# Mutating a minibinder against a DUF2750 protein

The surface this minibinder covers combines acidic loops with exposed aromatic and aliphatic side chains, running onto a neighbouring helix. It belongs to a DUF2750 domain-containing protein from Arcobacteraceae.

Target sequence: MTVLIPVDSTNRDECVIASIEENKSWAFVTLDGGKISKIEFVERREDISVWIDAVVVINELEYVWPFMDEGIIALIAPTQKSIDEIVEAFLFKDLHDFTV

Starting binder, 74 residues: QSVAGLSPRDRRRLAEFEREIAELEREDLSASDRKFLAWLREAAREDVGRSGWAAAERYVILLGNFRAARRRAQ

Folding the sequences together gives this model.
């Protein structure tokens, strides 16, 4: 299970979700058995060569259509900021579905 | 309600927004980007026609975020 999150820094402990425009990095999170097994910080979406199950964004106004056209689930983190908060909400199905 | 019921100012604003989209549609776009712009044009026209230019705010933001995402894809 893999989750992509635009973040404001590459500091695993301090970064928070950012808009796609303002992101400093993509946090590419791999989940195994309901736990984070790896976090990779990549500069560009194109640098990720493996399958992405979901992308998480800050609100419904973010441009996610290319992700959705690739079959990636788009989700909204309305209150969660940290990677750990977002992953917990993802696993408990507390993130909002992206709808147009 | 329809676009025909808009004030002259609101019709001009909508026309300017639609022209901005049309300029982007002339660029070399991915299939996803082209579909988004087509949807955006129709959704904005429908909502602005129903409720006036005040209803355009979300679509102006969506277009701005689209442009920003294209810049980031460079």
């Amino acid at each position: 299970m893999t989750v992509l999150i635009p973040v404001d820094s590459t500091n695993r402990d301090e970064c928070v979700i950012a808009s796609i425009e303002e992101n400093k990095s993509w946090a590419f999170v791999t989940l195994d058995g309901g736990k984070i097994s790896k976090i990779e910080f990549v500069e560009r979406r194109e640098d990720i060569s493996v399958w992405i199950d979901a992308v998480v964004v800050i609100n419904e106004l973010e441009y996610v259509w290319p992700f959705m056209d690739e079959g990636i689930i788009a989700l909204i983190a309305p209150t969660q900021k940290s990677i750990d908060e977002i992953v917990e909400a993802f696993l408990f199905k507390d993130l909002h579905d992206f709808t147009v | 309600q329809s676009v025909a019921g808009l004030s002259p100012r609101d019709r001009r604003r909508l026309a300017e927004f639609e022209r901005e989209i049309a300029e982007l549609e002339r660029e070399d776009l991915s299939a996803s980007d082209r579909k988004f712009l087509a949807w955006l044009r129709e959704a904005a026209r429908e909502d602005v026609g129903r409720s006036g230019w005040a209803a355009a705010e979300r679509y102006v933001i969506l277009l701005g975020n689209f442009r920003a995402a294209r810049r980031r894809a460079q």

Binder helix 2 lies against target Y63, W65, P66, D69 and V100, while helix 3 meets target E21, N23, L61 and Y63. Every verdict on binding, like every structure, comes from computation rather than measurement. Each design is made from and compared with the reference, the best design so far.

## K35E+N65F+A69F

Problem: Is K35E+N65F+A69F predicted to be good or bad for binding?

Solution: Very bad, and no reliable pose emerges. In the reference, binder K35 rests on target W65 and pairs with target D69, binder N65 hydrogen-bonds to the backbone of target L61, and binder A69 touches target Y63. Charge repulsion, a lost hydrogen bond and crowding could each contribute.

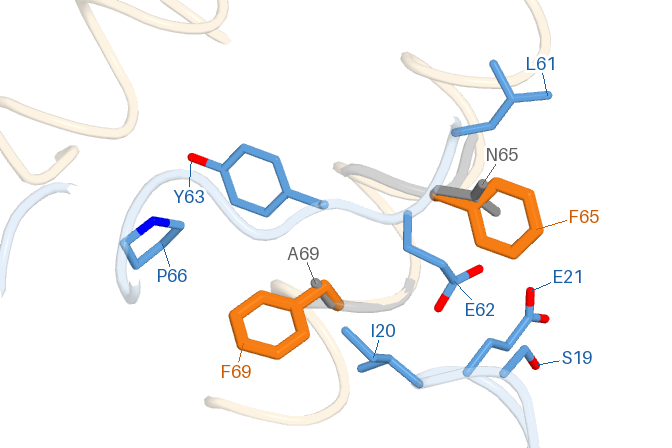
N65F and A69F overlaid on the reference pose beside target S19, I20, E21, L61, E62, Y63 and P66, with old side chains gray, new ones orange and target residues blue. Throughout, dashed lines are the polar contacts of just the one model drawn; the text follows the consensus of the predictions, so the two can differ.

## A68K

Problem: How would you describe the expected impact of A68K on binding?

Solution: Positive, most likely. The lysine keeps alanine's contact with target E21 and adds a salt bridge to target E22. Binder N65 also gains contact with target E21, though binder R71 loses its bridge there. Extra positive charge probably suits this acidic loop. A68K joins the reference.

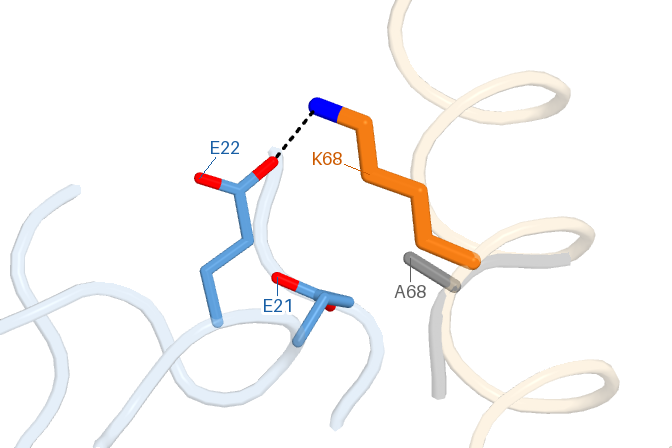
A68K beside target E21 and E22.

## R58K

Problem: Is R58K predicted to be deleterious to binding?

Solution: Yes, strongly. The arginine in helix 3 lies against target L61, which lysine only grazes. Since the charge is unchanged, arginine's reach and flat guanidinium group are probably what matter.

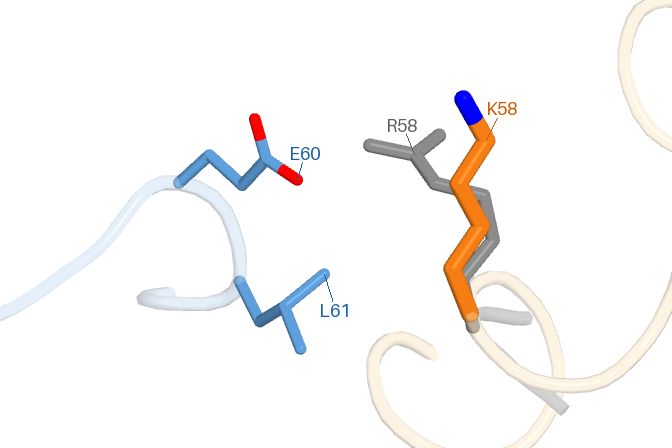
R58K beside target E60 and L61.

## D33E+F36L+I61L

Problem: Evaluate D33E+F36L+I61L: better binder, worse binder, or equivalent?

Solution: A much worse binder in the prediction, with no dependable placement. In the reference, binder D33 hydrogen-bonds to target Y63, binder F36 sits against target Y63 and W65, and binder I61 meets target L61. Each mutation preserves charge or hydrophobicity, suggesting that shape matters, but their effects cannot be separated.

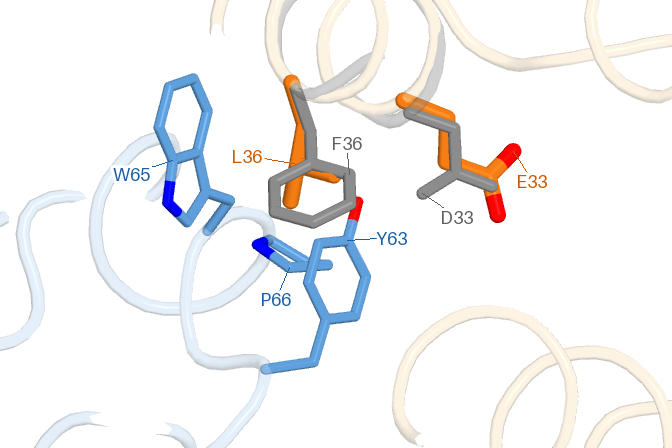
F36L and D33E overlaid on the reference pose beside target Y63, W65 and P66.

## L62M

Problem: How is L62M expected to fare against the target, compared with the reference?

Solution: It fares far better. Methionine contacts target L61 as leucine does, and binder R58, a helical turn away, gains a salt bridge to target E60. The flexible, unbranched side chain may let its neighbour settle more favorably. The reference now carries L62M+A68K.

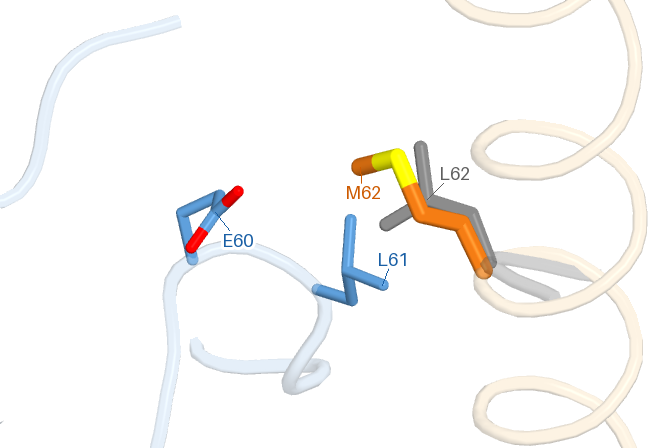
L62M beside target E60 and L61.

## F36L+N65Y+F66H

Problem: Good or bad for predicted binding: F36L+N65Y+F66H?

Solution: Very bad; the binder cannot be placed with confidence. The design replaces both phenylalanines that lean on target Y63, plus the asparagine that touches target E21 and bonds to the backbone of target L61. Poorer hydrophobic cover and the loss of that bond are both plausible causes.

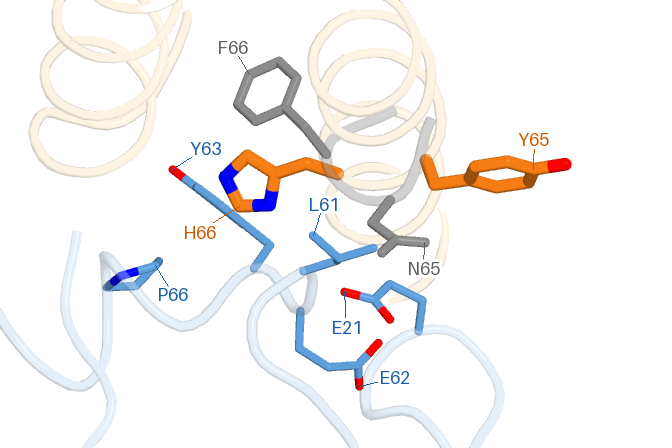
N65Y and F66H overlaid on the reference pose beside target E21, L61, E62, Y63 and P66.

## F36L+F66H+K68L

Problem: What impact is F36L+F66H+K68L expected to have on binding?

Solution: Strongly negative, most likely, with no trustworthy pose. The same two phenylalanines beside target Y63 are gone, and leucine cannot reproduce the salt bridge from binder K68 to target E22. Keeping binder N65 is not enough here.

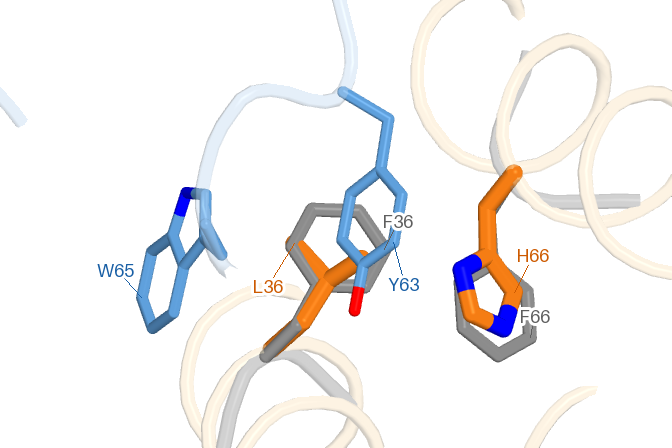
F36L and F66H overlaid on the reference pose beside target Y63 and W65.

## K35R

Problem: Is K35R deleterious to modelled binding?

Solution: No, it is about neutral. From helix 2, arginine lies on target W65 and pairs with target D69, just as lysine does. Either long, positive side chain seems to serve, and the reference keeps lysine.

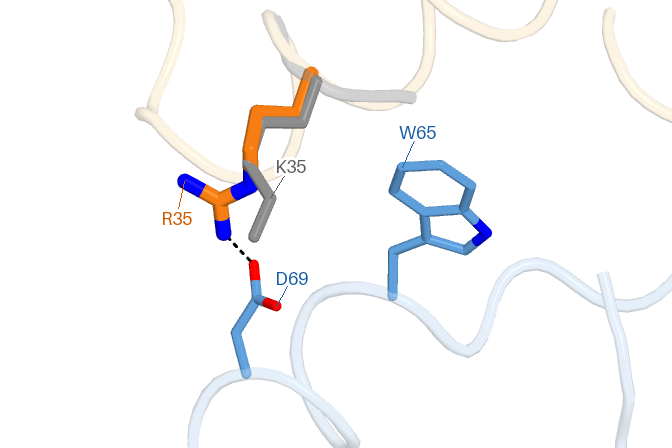
K35R beside target W65 and D69.

## F36K

Problem: Does F36K give a better, worse or equivalent predicted binder?

Solution: A far worse one, lacking a credible pose. A flexible, charged side chain replaces the ring that nestles against target Y63 and W65, and burying that charge is probably costly. This single mutation shows that binder position 36 is sensitive in itself.

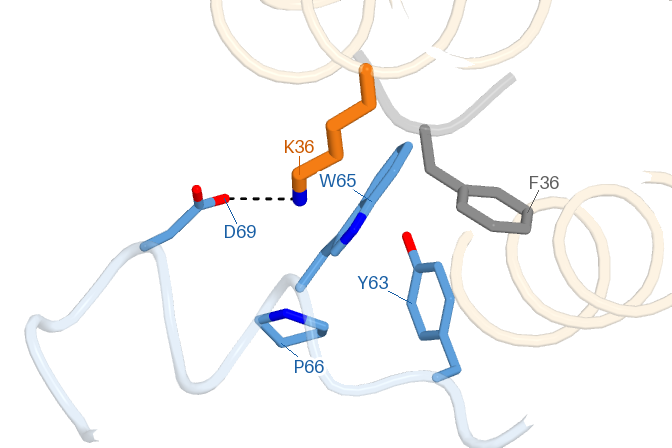
F36K beside target Y63, W65, P66 and D69.

## D33K

Problem: How does D33K fare in the prediction, relative to the reference?

Solution: It fares much worse. Aspartate hydrogen-bonds to target Y63, whereas lysine hardly contacts it. Other helix 2 contacts also disappear: binder S32 with target P66, binder W39 with target V100, and the salt bridge from binder K35 to target D69. The short hydrogen-bond acceptor may help seat the whole helix.

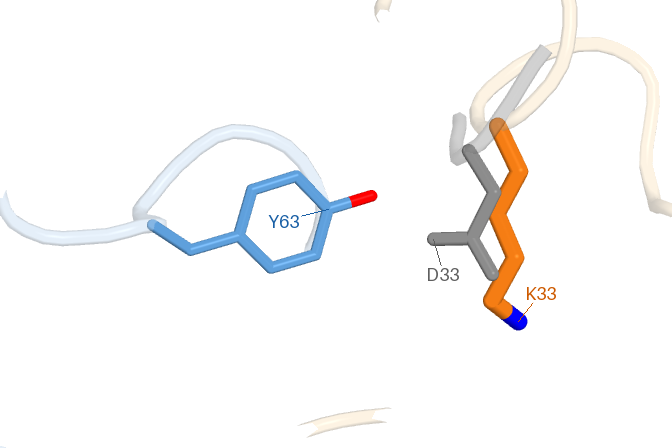
D33K beside target Y63.

## S32T+K35R+I61V

Problem: Is S32T+K35R+I61V good or bad for computed binding?

Solution: Good. Threonine retains serine's contact with target P66 and hydrogen bond to target D69, and adds packing against target W65 and D69. Binder R35 preserves lysine's contacts, and binder V61 still meets target L61. Threonine's extra methyl is a plausible source of the gain, since K35R alone is neutral, but no design isolates it. All three mutations enter the reference.

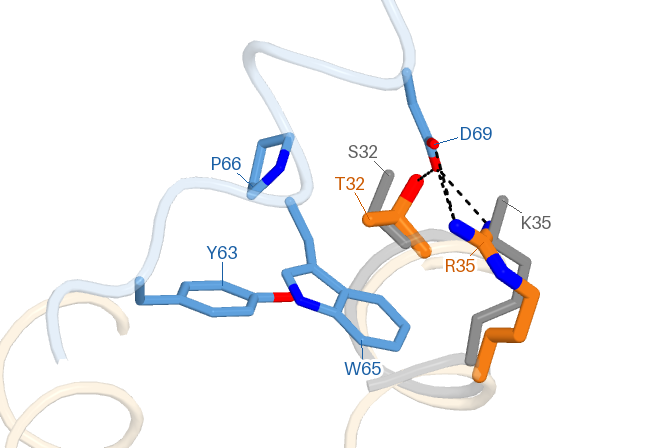
S32T and K35R beside target Y63, W65, P66 and D69.

## D33Q+F36Y+V61I

Problem: How would you describe the predicted impact of D33Q+F36Y+V61I?

Solution: Negative, most likely. Glutamine loses aspartate's hydrogen bond and only brushes target Y63. Tyrosine keeps phenylalanine's contacts with target Y63 and W65, and isoleucine, like valine, touches target L61. The missing bond is the likeliest explanation, though the other changes may contribute.

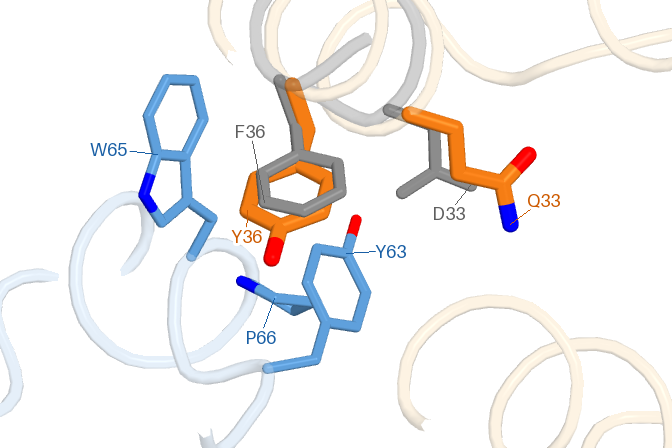
F36Y and D33Q beside target Y63, W65 and P66.

## R35Y+F36L+R72Y

Problem: Is R35Y+F36L+R72Y expected to be deleterious to binding?

Solution: Yes, severely, and the pose is uncertain. In the reference, binder R72 hydrogen-bonds to the backbone of target I20, E21 and N23, and to that asparagine's side chain. Tyrosine is unlikely to reproduce this network. The design also removes the charge facing target D69 and the binder F36 ring, so no one mutation can be blamed.

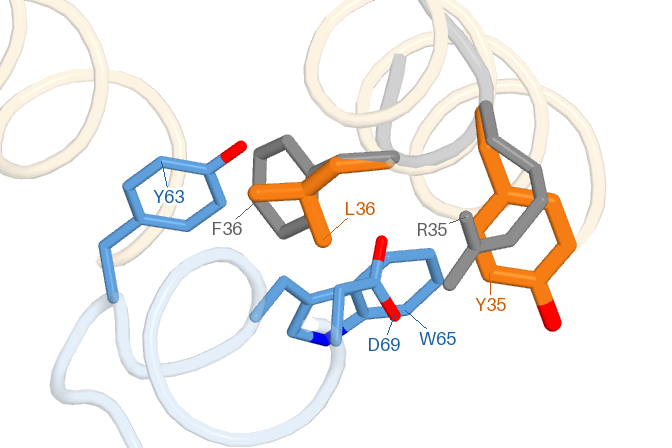
R35Y and F36L overlaid on the reference pose beside target Y63, W65 and D69.

## R35L+F36Q+N65S

Problem: Evaluate R35L+F36Q+N65S: better, worse, or equivalent?

Solution: Predicted binding is far worse, and no convincing complex forms. Leucine cannot pair with target D69, glutamine offers a polar amide to target Y63 and W65, and serine may be too short to reach the backbone of target L61. Any of these could matter.

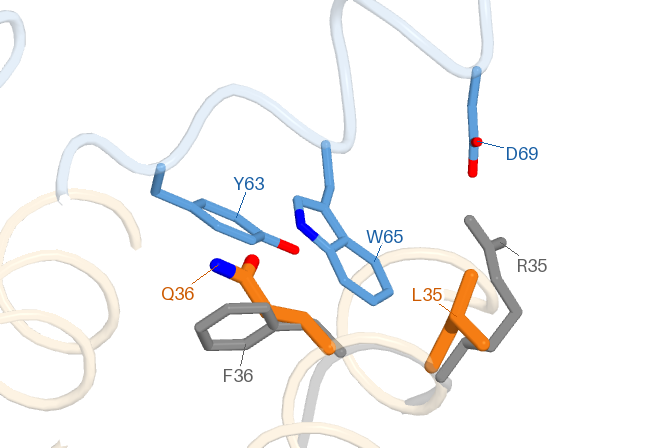
R35L and F36Q overlaid on the reference pose beside target Y63, W65 and D69.

## K68R

Problem: How is K68R predicted to fare compared with the reference?

Solution: About equally. Arginine stays against target E21 but lacks lysine's salt bridge to target E22. Positive charge near this loop may therefore count for more than that particular pairing. Lysine stays.

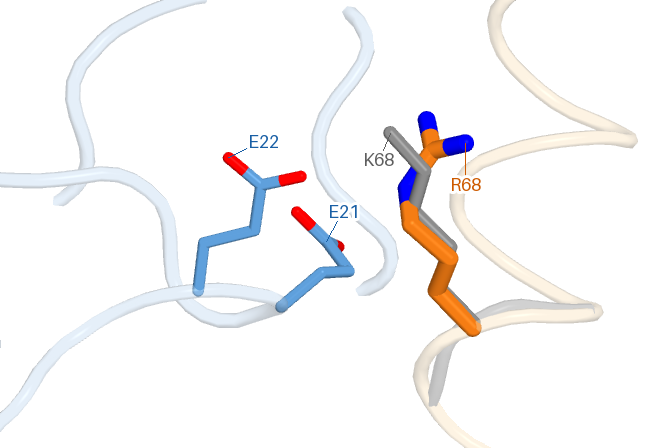
K68R beside target E21 and E22.

## D33Y+R35K+R58E

Problem: Good or bad for modelled binding: D33Y+R35K+R58E?

Solution: Very bad, with no reliable placement. R58E puts a negative charge where arginine pairs with target E60, and D33Y puts a bulky ring where aspartate bonds to target Y63. Both are likelier causes than R35K, which reverses a neutral exchange.

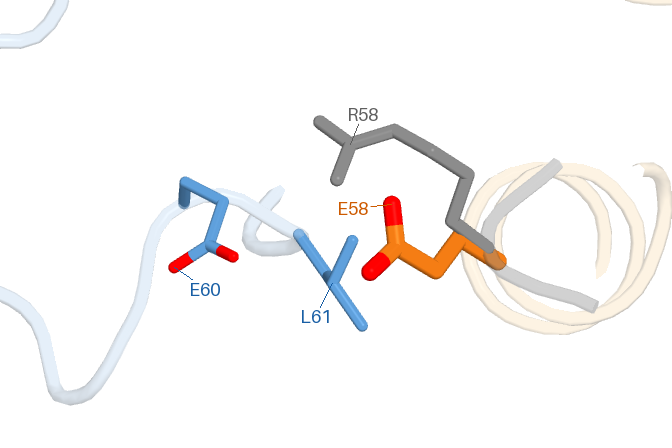
R58E beside target E60 and L61.

## S32T+K35R+I61V+L62M+A68K

The best design overall carries these five mutations. It has a confidently modelled interface and is predicted to bind far better than the start.

Final binder: QSVAGLSPRDRRRLAEFEREIAELEREDLSATDRRFLAWLREAAREDVGRSGWAAAERYVVMLGNFRKARRRAQ

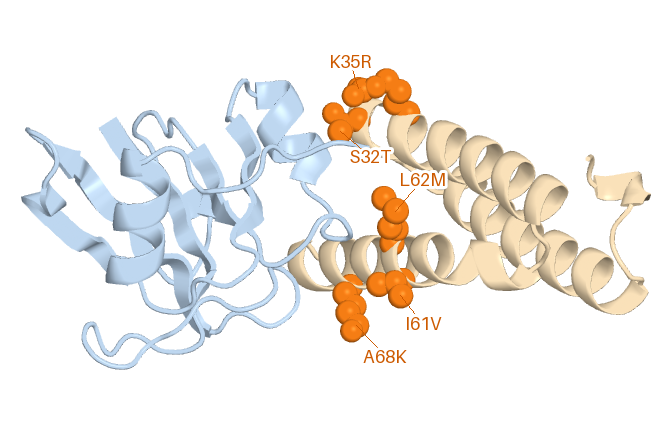
The whole final complex, with the target pale blue, the binder pale orange and side chains that differ from the start as orange spheres.

## What this target wants from a binder

On binder helix 2, the predictions favor phenylalanine at 36 against target Y63 and W65, aspartate at 33 to hydrogen-bond with target Y63, and lysine or arginine at 35 to pair with target D69. Binder T32 and W39 complete this patch, though neither is tested alone.

On binder helix 3, they favor arginine at 58 and methionine at 62 around target E60 and L61, with valine or isoleucine at 61, and a positive side chain at 68 near target E21 and E22. Binder N65 and R72 bond to the target backbone and binder F66 covers target Y63, but these are only mutated in combinations.

The predictions disfavor lysine at binder positions 33, 36 and 58, along with combinations that strip the aromatic ring from position 36 or place acidic side chains opposite target E60 or D69.